Side-chain edits in a minibinder against a sigma-70 region domain protein

A lone phenylalanine stands out in the target's binding site, a mostly helical surface that also carries tryptophans, aliphatic side chains and a few basic residues. The target is a sigma-70 region domain containing protein from metagenomes, possibly just one domain of it.

Target sequence: MEYTEIREYLERNNEPQLTPDELDHVAMCCEHISWWYHEGYPLGSFLTAVVRNDLMEAVFQADYINSKALKLYAWFLTWCLPADWRQKANGL

The binder has 94 residues and meets the site with its first two helices.

Starting sequence: SAEEELQAQLLELAERGADFLLIILYGYLLYEAEEGEYSAEEGKATFQKILKAFRKQFLKNGMDEAALDEILEDMQEEFDEIIEEIEELIAAAQ

Computed backbone of the complex, before any changes:
Amino acid sequence: MEYTEIREYLERNNEPQLTPDELDHVAMCCEHISWWYHEGYPLGSFLTAVVRNDLMEAVFQADYINSKALKLYAWFLTWCLPADWRQKANGL
Amino acid sequence: SAEEELQAQLLELAERGADFLLIILYGYLLYEAEEGEYSAEEGKATFQKILKAFRKQFLKNGMDEAALDEILEDMQEEFDEIIEEIEELIAAAQ
């Protein structure tokens, strides 16, 4: 999924009411997750915790923007990636 | 007060973490159902492990036990609805 499509998806689902700049940041992180899924792009520690379903790590490590966006990352993983992303995360 | 601010911060994190966990678990159970591998007993066992870890971490960080227990009860209710939804989808696909 390309950045523009991700950005539009997040805007349509912006229940957390992130600002446009905050949505830009989250969309970039979701694109990195997409690159990880398709091409093995290396993720930082927060996004690694997110995709590994290491939720306590993700919740306590999230900065202000990512704390507000946790629901958006969950929706992106669930509805925008192929369903086998969980199996790929087991190799992390 | 400092205590009230801490409890408000922990409550907000707990609510956001609960939403995240339930969405991820819902998507996982849907995936298992589509693959013909859904197990209510395994889903329930996984959820109980998640609740136990969630409770342990928030208590360790100083969250008020009564407030935390209320969130855990809400999580349980939402999880029960997720199970009902998944089982309805499985039944409808047969």

All structures and binding effects described here come from computation, and none has been measured. Each round edits the incumbent, meaning the best design so far.

Round 1 puts methionine in place of Ile24, a first-helix residue that touches the target's Ala74, Leu77 and Trp85 and has a backbone hydrogen bond with Arg86. From what the model says, the edit likely enhances binding greatly, and it is carried forward. Met24 keeps Ala74 and Leu77 and trades the other partners for the target's Leu55, while binder Phe20 gains target Val59. A flexible, unbranched nonpolar chain probably fits this hydrophobic patch better.

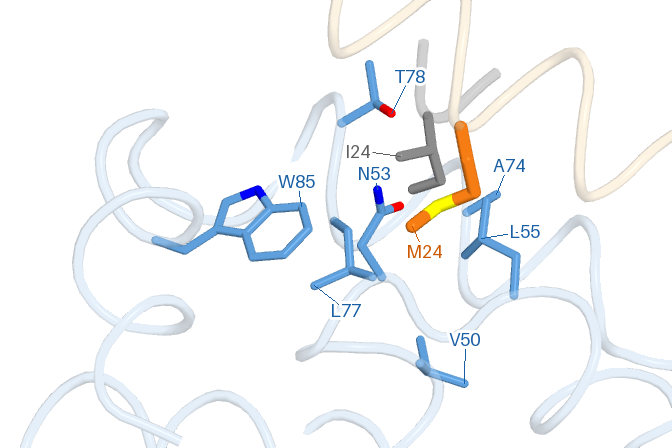
Methionine (orange) in place of Ile24 (gray), with target residues including Leu55, Ala74, Leu77 and Trp85 in blue. Dashes in these pictures mark polar contacts in a single prediction; only those that persist from model to model count as bonds in the text.

Round 2 puts tyrosine in place of Phe58, which rests on the target's Met56 and Phe60 from the second helix. With tyrosine installed, the design is predicted to prove a far inferior binder, so Phe58 stays. Tyr58 only grazes target Val59, and binder Leu13 loses both Val59 and Phe60. The added hydroxyl may be hard to accommodate among these nonpolar groups.

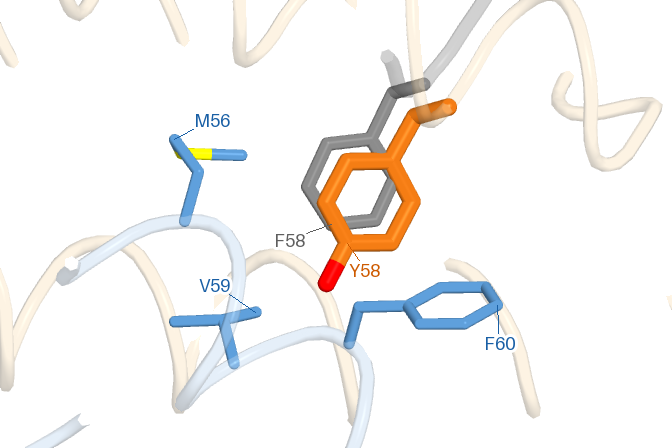
Tyrosine in place of Phe58, beside the target's Met56, Val59 and Phe60.

Round 3 puts glutamate in place of Ile23, a first-helix residue lying against the target's Lys71, Ala74 and Trp75. Versus the incumbent, the variant is computed to bind better, and it takes over. Glu23 gives up Ala74, still touches Lys71 and Trp75, and adds a hydrogen bond to Trp75. A carboxylate plausibly suits a spot with an indole NH and a positive charge nearby.

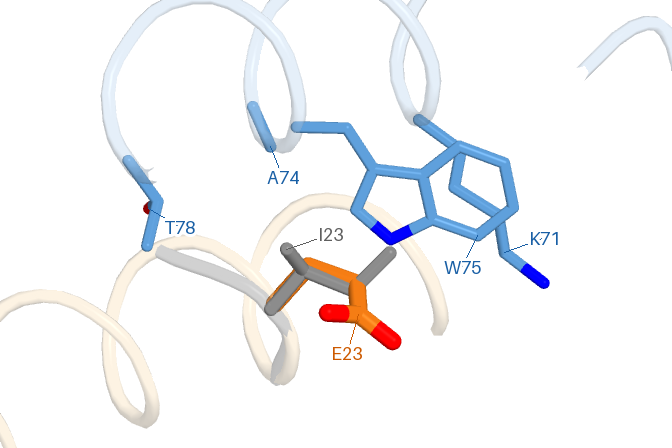
Glutamate in place of Ile23, beside the target's Lys71, Ala74 and Trp75.

Round 4 pairs isoleucine in place of Glu23, the hydrogen-bond partner of target Trp75, with aspartate in place of Tyr28, a first-helix residue that brushes target Arg86. Provided both are present, the binder's hold is expected to loosen, and neither is kept. Asp28 forms a salt bridge with Arg86 and a hydrogen bond to target Asn53. Ile23 regains target Ala74 but cannot bond to Trp75, a loss that may outweigh the new contacts.

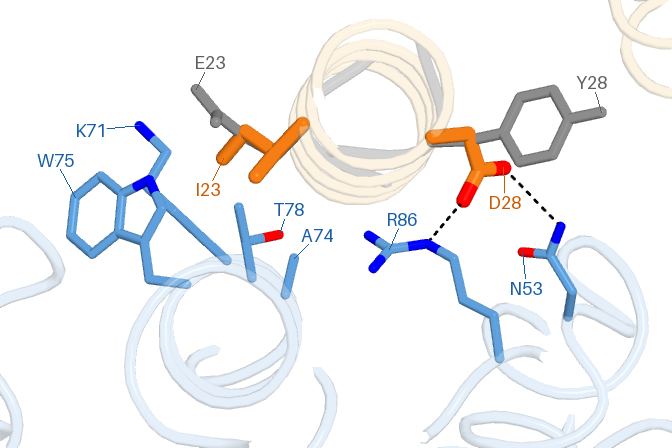
Isoleucine in place of Glu23 and aspartate in place of Tyr28, near the target's Asn53, Trp75 and Arg86.

Round 5 tests aspartate in place of Tyr28 alone, replacing that light contact with target Arg86. Swap it in and the modelled design ends up binding about like the incumbent, which stays. The salt bridge forms again, but binder Arg16 loses its hydrogen bond to target Ser67, possibly offsetting it. This points to Ile23 as the liability in the previous round.

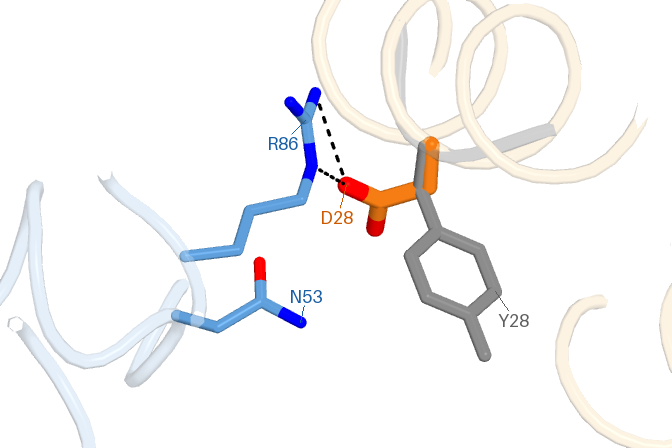
Aspartate in place of Tyr28, beside the target's Asn53 and Arg86.

Round 6 puts tyrosine in place of Leu21, which meets target Leu55 from the first helix. According to the model, this likely diminishes binding sharply, so Leu21 remains. Tyr21 keeps Leu55, reaches target Met56 and hydrogen-bonds to its backbone. These contacts do not explain the drop, though the ring may be too bulky.

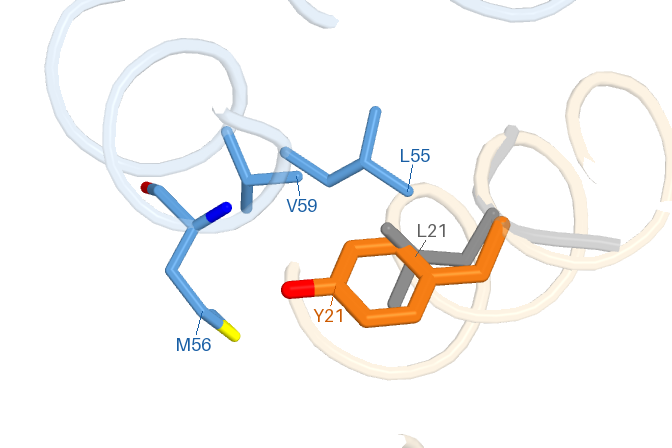
Tyrosine in place of Leu21, beside the target's Leu55, Met56 and Val59.

Round 7 combines glutamine in place of Leu21, next to target Leu55, with leucine in place of Phe58, next to target Met56 and Phe60. With both installed, the design is predicted to be a much poorer binder and is set aside. Gln21 keeps Leu55 and hydrogen-bonds to target Asn53, but Leu58 finds no lasting partner, and binder Phe20 and Met24 lose some packing. Thinner hydrophobic contact is a likely cause, though either edit could be responsible.

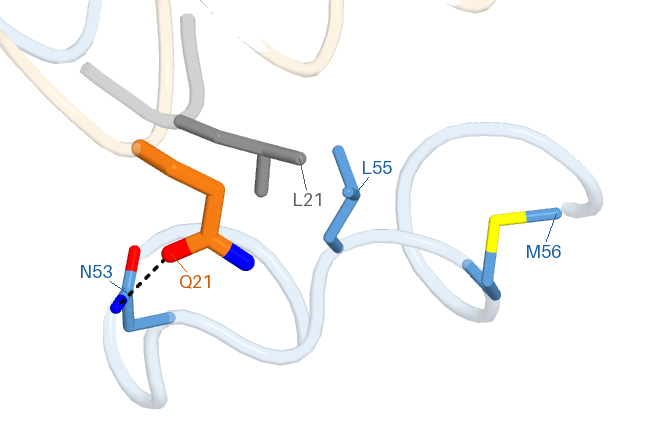
Glutamine in place of Leu21, beside the target's Asn53, Leu55 and Met56.

Round 8 puts methionine in place of Phe20, a first-helix ring nestled among the target's Val50, Leu55, Ala58, Val59, Leu70 and Ala74. Against the incumbent, predicted binding is far worse, and Phe20 stays. The variant cannot be placed reliably on the target, so its contacts are unknown. Methionine probably cannot fill this pocket as a broad, rigid ring does.

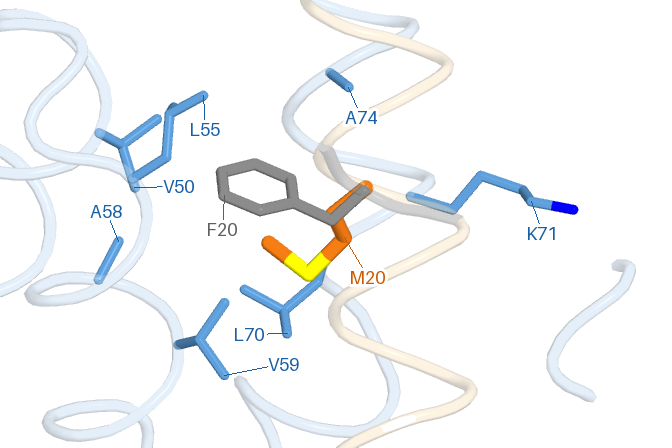
Methionine in place of Phe20, overlaid on the incumbent's pose among the target's Val50, Leu55, Val59 and Leu70.

Round 9 puts tyrosine in place of Leu13, which touches the target's Val59 and Phe60 from the first helix. With tyrosine present, the hold is expected to loosen greatly, and the edit is dropped. No dependable complex emerges. The larger, more polar side chain may crowd a spot that leucine fits.

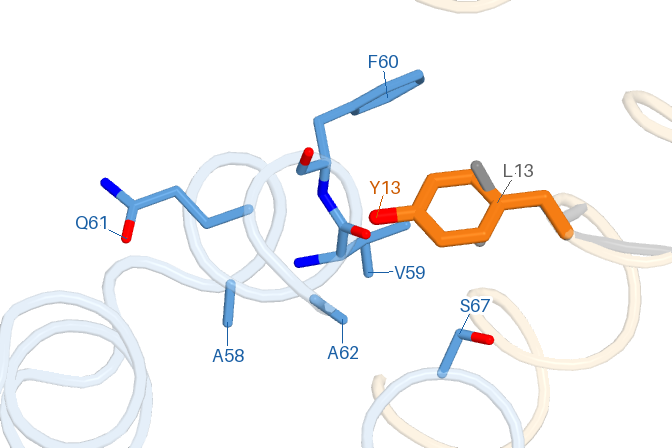
Tyrosine in place of Leu13, overlaid on the incumbent's pose near the target's Val59 and Phe60.

Round 10 puts arginine in place of Glu23, beside target Lys71 and Trp75, and glutamine in place of Tyr31, a first-helix residue that touches target Ala83 and Arg86 and hydrogen-bonds to Gln87. Swap these in and the binder ends up far weaker in the prediction, so the incumbent stands. Its position on the target is uncertain. Arginine may repel Lys71 and glutamine may forfeit the ring's packing, but the effects cannot be separated.

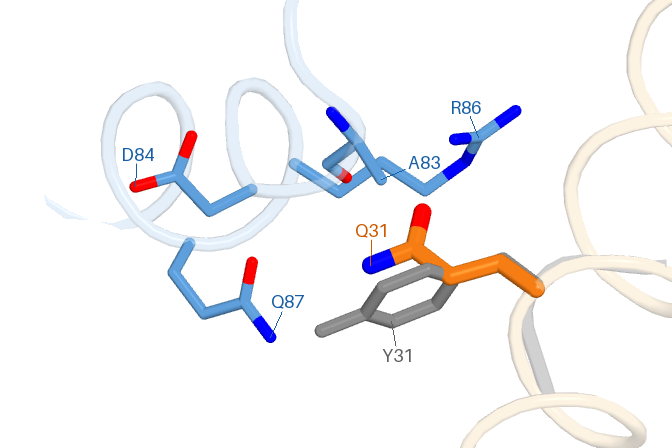
Glutamine in place of Tyr31, overlaid on the incumbent's pose near the target's Ala83, Arg86 and Gln87.

Round 11 puts asparagine in place of Gln57, a second-helix residue lying on the target's Met56 and Phe60. From what the model says, this likely diminishes binding severely, and Gln57 is retained. There is no trustworthy structure to inspect. Since the amide survives and only a methylene is lost, reach may be what matters.

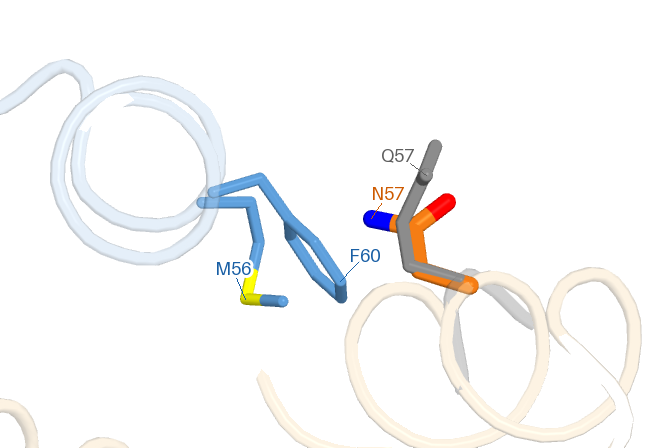
Asparagine in place of Gln57, overlaid on the incumbent's pose beside the target's Met56 and Phe60.

Round 12 edits the second helix, with methionine in place of Ile50, which has no consistent target contact, and arginine in place of Asn61, which touches target Phe60. With these installed, the design is predicted to prove a superior binder and becomes the incumbent. Met50 grazes target Leu55 and Arg61 lies against Phe60, while binder Leu21 and Tyr28 settle onto target Met56 and Arg86, respectively. Arginine can pair favorably with an aromatic face, but neither edit can be credited alone.

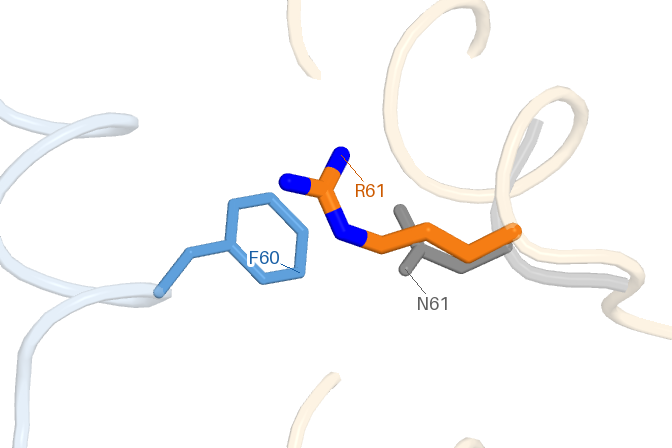
Arginine in place of Asn61, beside the target's Phe60.

Round 13 puts tyrosine in place of both Leu21, which now touches target Leu55 and Met56, and Met24, which touches target Leu55, Ala74 and Leu77. Versus the incumbent, the pair is computed to bind far worse and is discarded. Both rings meet target Asn53, and Tyr24 leaves Leu55 and Ala74, reaching target Trp85 and hydrogen-bonding to the backbone of Val51. Excess bulk is a plausible cause, although Tyr21 is costly by itself, so Tyr24's share is unclear.

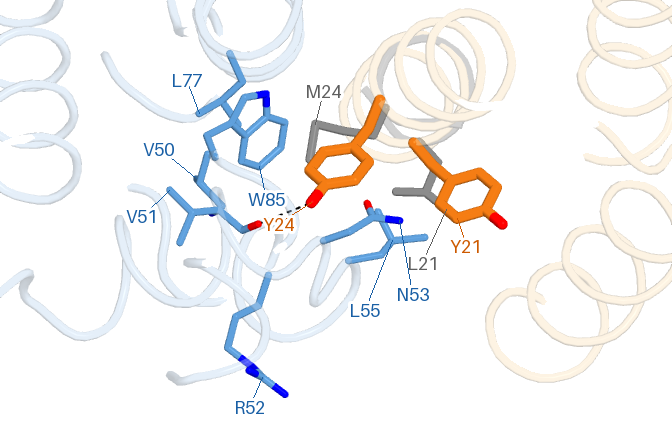
Tyrosines in place of Leu21 and Met24, near the target's Val51, Asn53, Leu55, Leu77 and Trp85.

Round 14 puts lysine in place of Gly27, a first-helix residue that skims target Thr78 and Arg86, and alanine in place of Tyr31, the partner of target Ala83 and Gln87. Provided both are present, the modelled hold loosens greatly, so neither is adopted. The complex is too uncertain to interpret. Lysine may lack room where glycine sits, and alanine can supply neither a ring nor a hydroxyl.

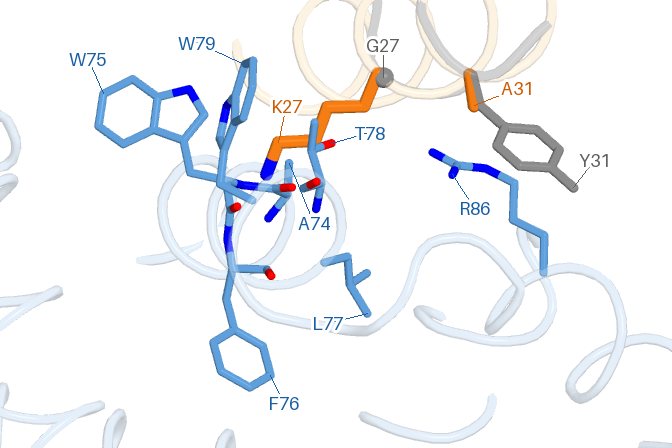
Lysine in place of Gly27 and alanine in place of Tyr31, overlaid on the incumbent's pose near the target's Thr78, Trp79 and Arg86.

Round 15 puts glutamate in place of Met24, amid target Leu55, Ala74 and Leu77, and glutamine in place of Tyr31, beside target Ala83 and Gln87. Swap them in and the binder is predicted to end up much weaker, leaving the incumbent unchanged. No reliable arrangement is found. Burying a charge at position 24 is probably costly, though losing Tyr31 may contribute.

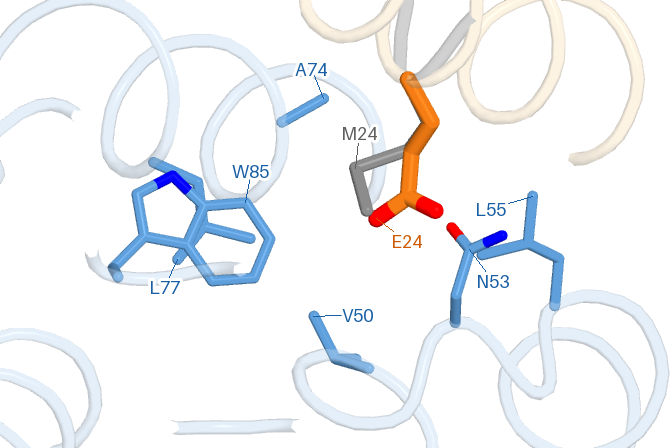
Glutamate in place of Met24, overlaid on the incumbent's pose among the target's Leu55, Ala74 and Leu77.

Round 16 tests glutamine in place of Met24, against the same nonpolar target residues. By the model's account, this likely diminishes binding greatly, and Met24 stays. The variant's contacts cannot be assigned. Glutamine is close to methionine in size, so its polarity is the probable problem.

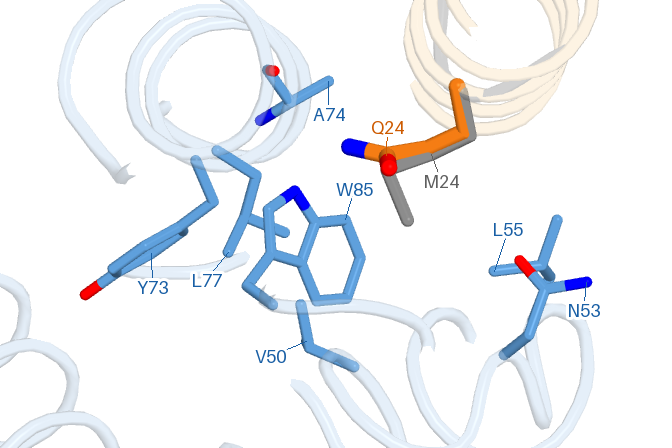
Glutamine in place of Met24, overlaid on the incumbent's pose among the target's Leu55, Ala74 and Leu77.

Round 17 puts tyrosine in place of Phe58, still on target Met56 and Phe60 but now with binder Arg61 nearby. With it installed, the design is expected to prove far inferior, and Phe58 is kept. Tyr58 retains Phe60 but loses Met56, and binder Leu13 again parts from target Val59 and Phe60. The repeat suggests that the hydroxyl disturbs packing shared by both helices.

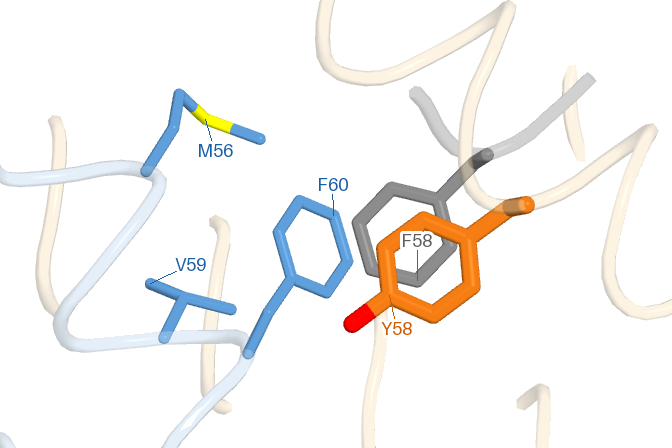
Tyrosine in place of Phe58, near the target's Met56, Val59 and Phe60.

The best design overall comes from round 12 and is predicted to bind far better than the start. It differs from the start at Glu23, Met24, Met50 and Arg61.

Final sequence: SAEEELQAQLLELAERGADFLLEMLYGYLLYEAEEGEYSAEEGKATFQKMLKAFRKQFLKRGMDEAALDEILEDMQEEFDEIIEEIEELIAAAQ

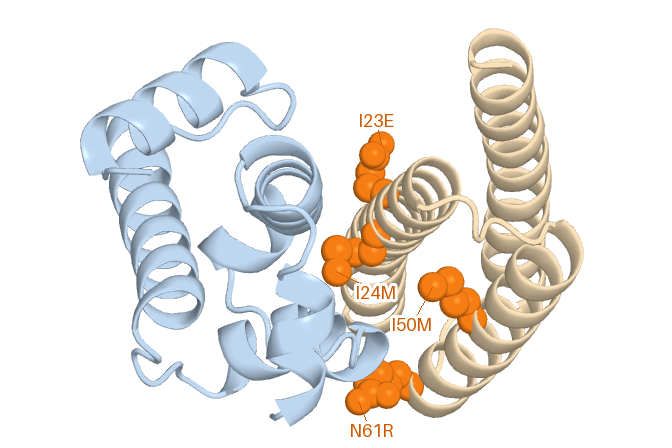
The whole final complex, with the target pale blue, the binder pale orange and the side chains that differ from the start as orange spheres.

Against this target, the predictions favor a closely fitted nonpolar center on the binder's first helix: an aromatic ring at position 20, methionine at 24 and leucines at 13 and 21, together covering the target's Leu55, Val59, Ala74 and Leu77. On the second helix they favor Phe58 and the full length of Gln57 against the target's Met56 and Phe60, with Met50 and Arg61 supported only as a pair.

Around that center they favor glutamate at binder position 23, hydrogen-bonded to target Trp75. Binder Arg16 and Asp19 pair with target Ser67 and Lys71 but are untested, and the case for keeping Gly27 and Tyr31 rests on combined edits. The predictions disfavor tyrosine at binder positions 13, 21 and 58, methionine at 20, polar side chains at 24 and a shorter amide at 57. An added salt bridge or hydrogen bond does not by itself ensure a predicted gain, so preserving the nonpolar fit comes first.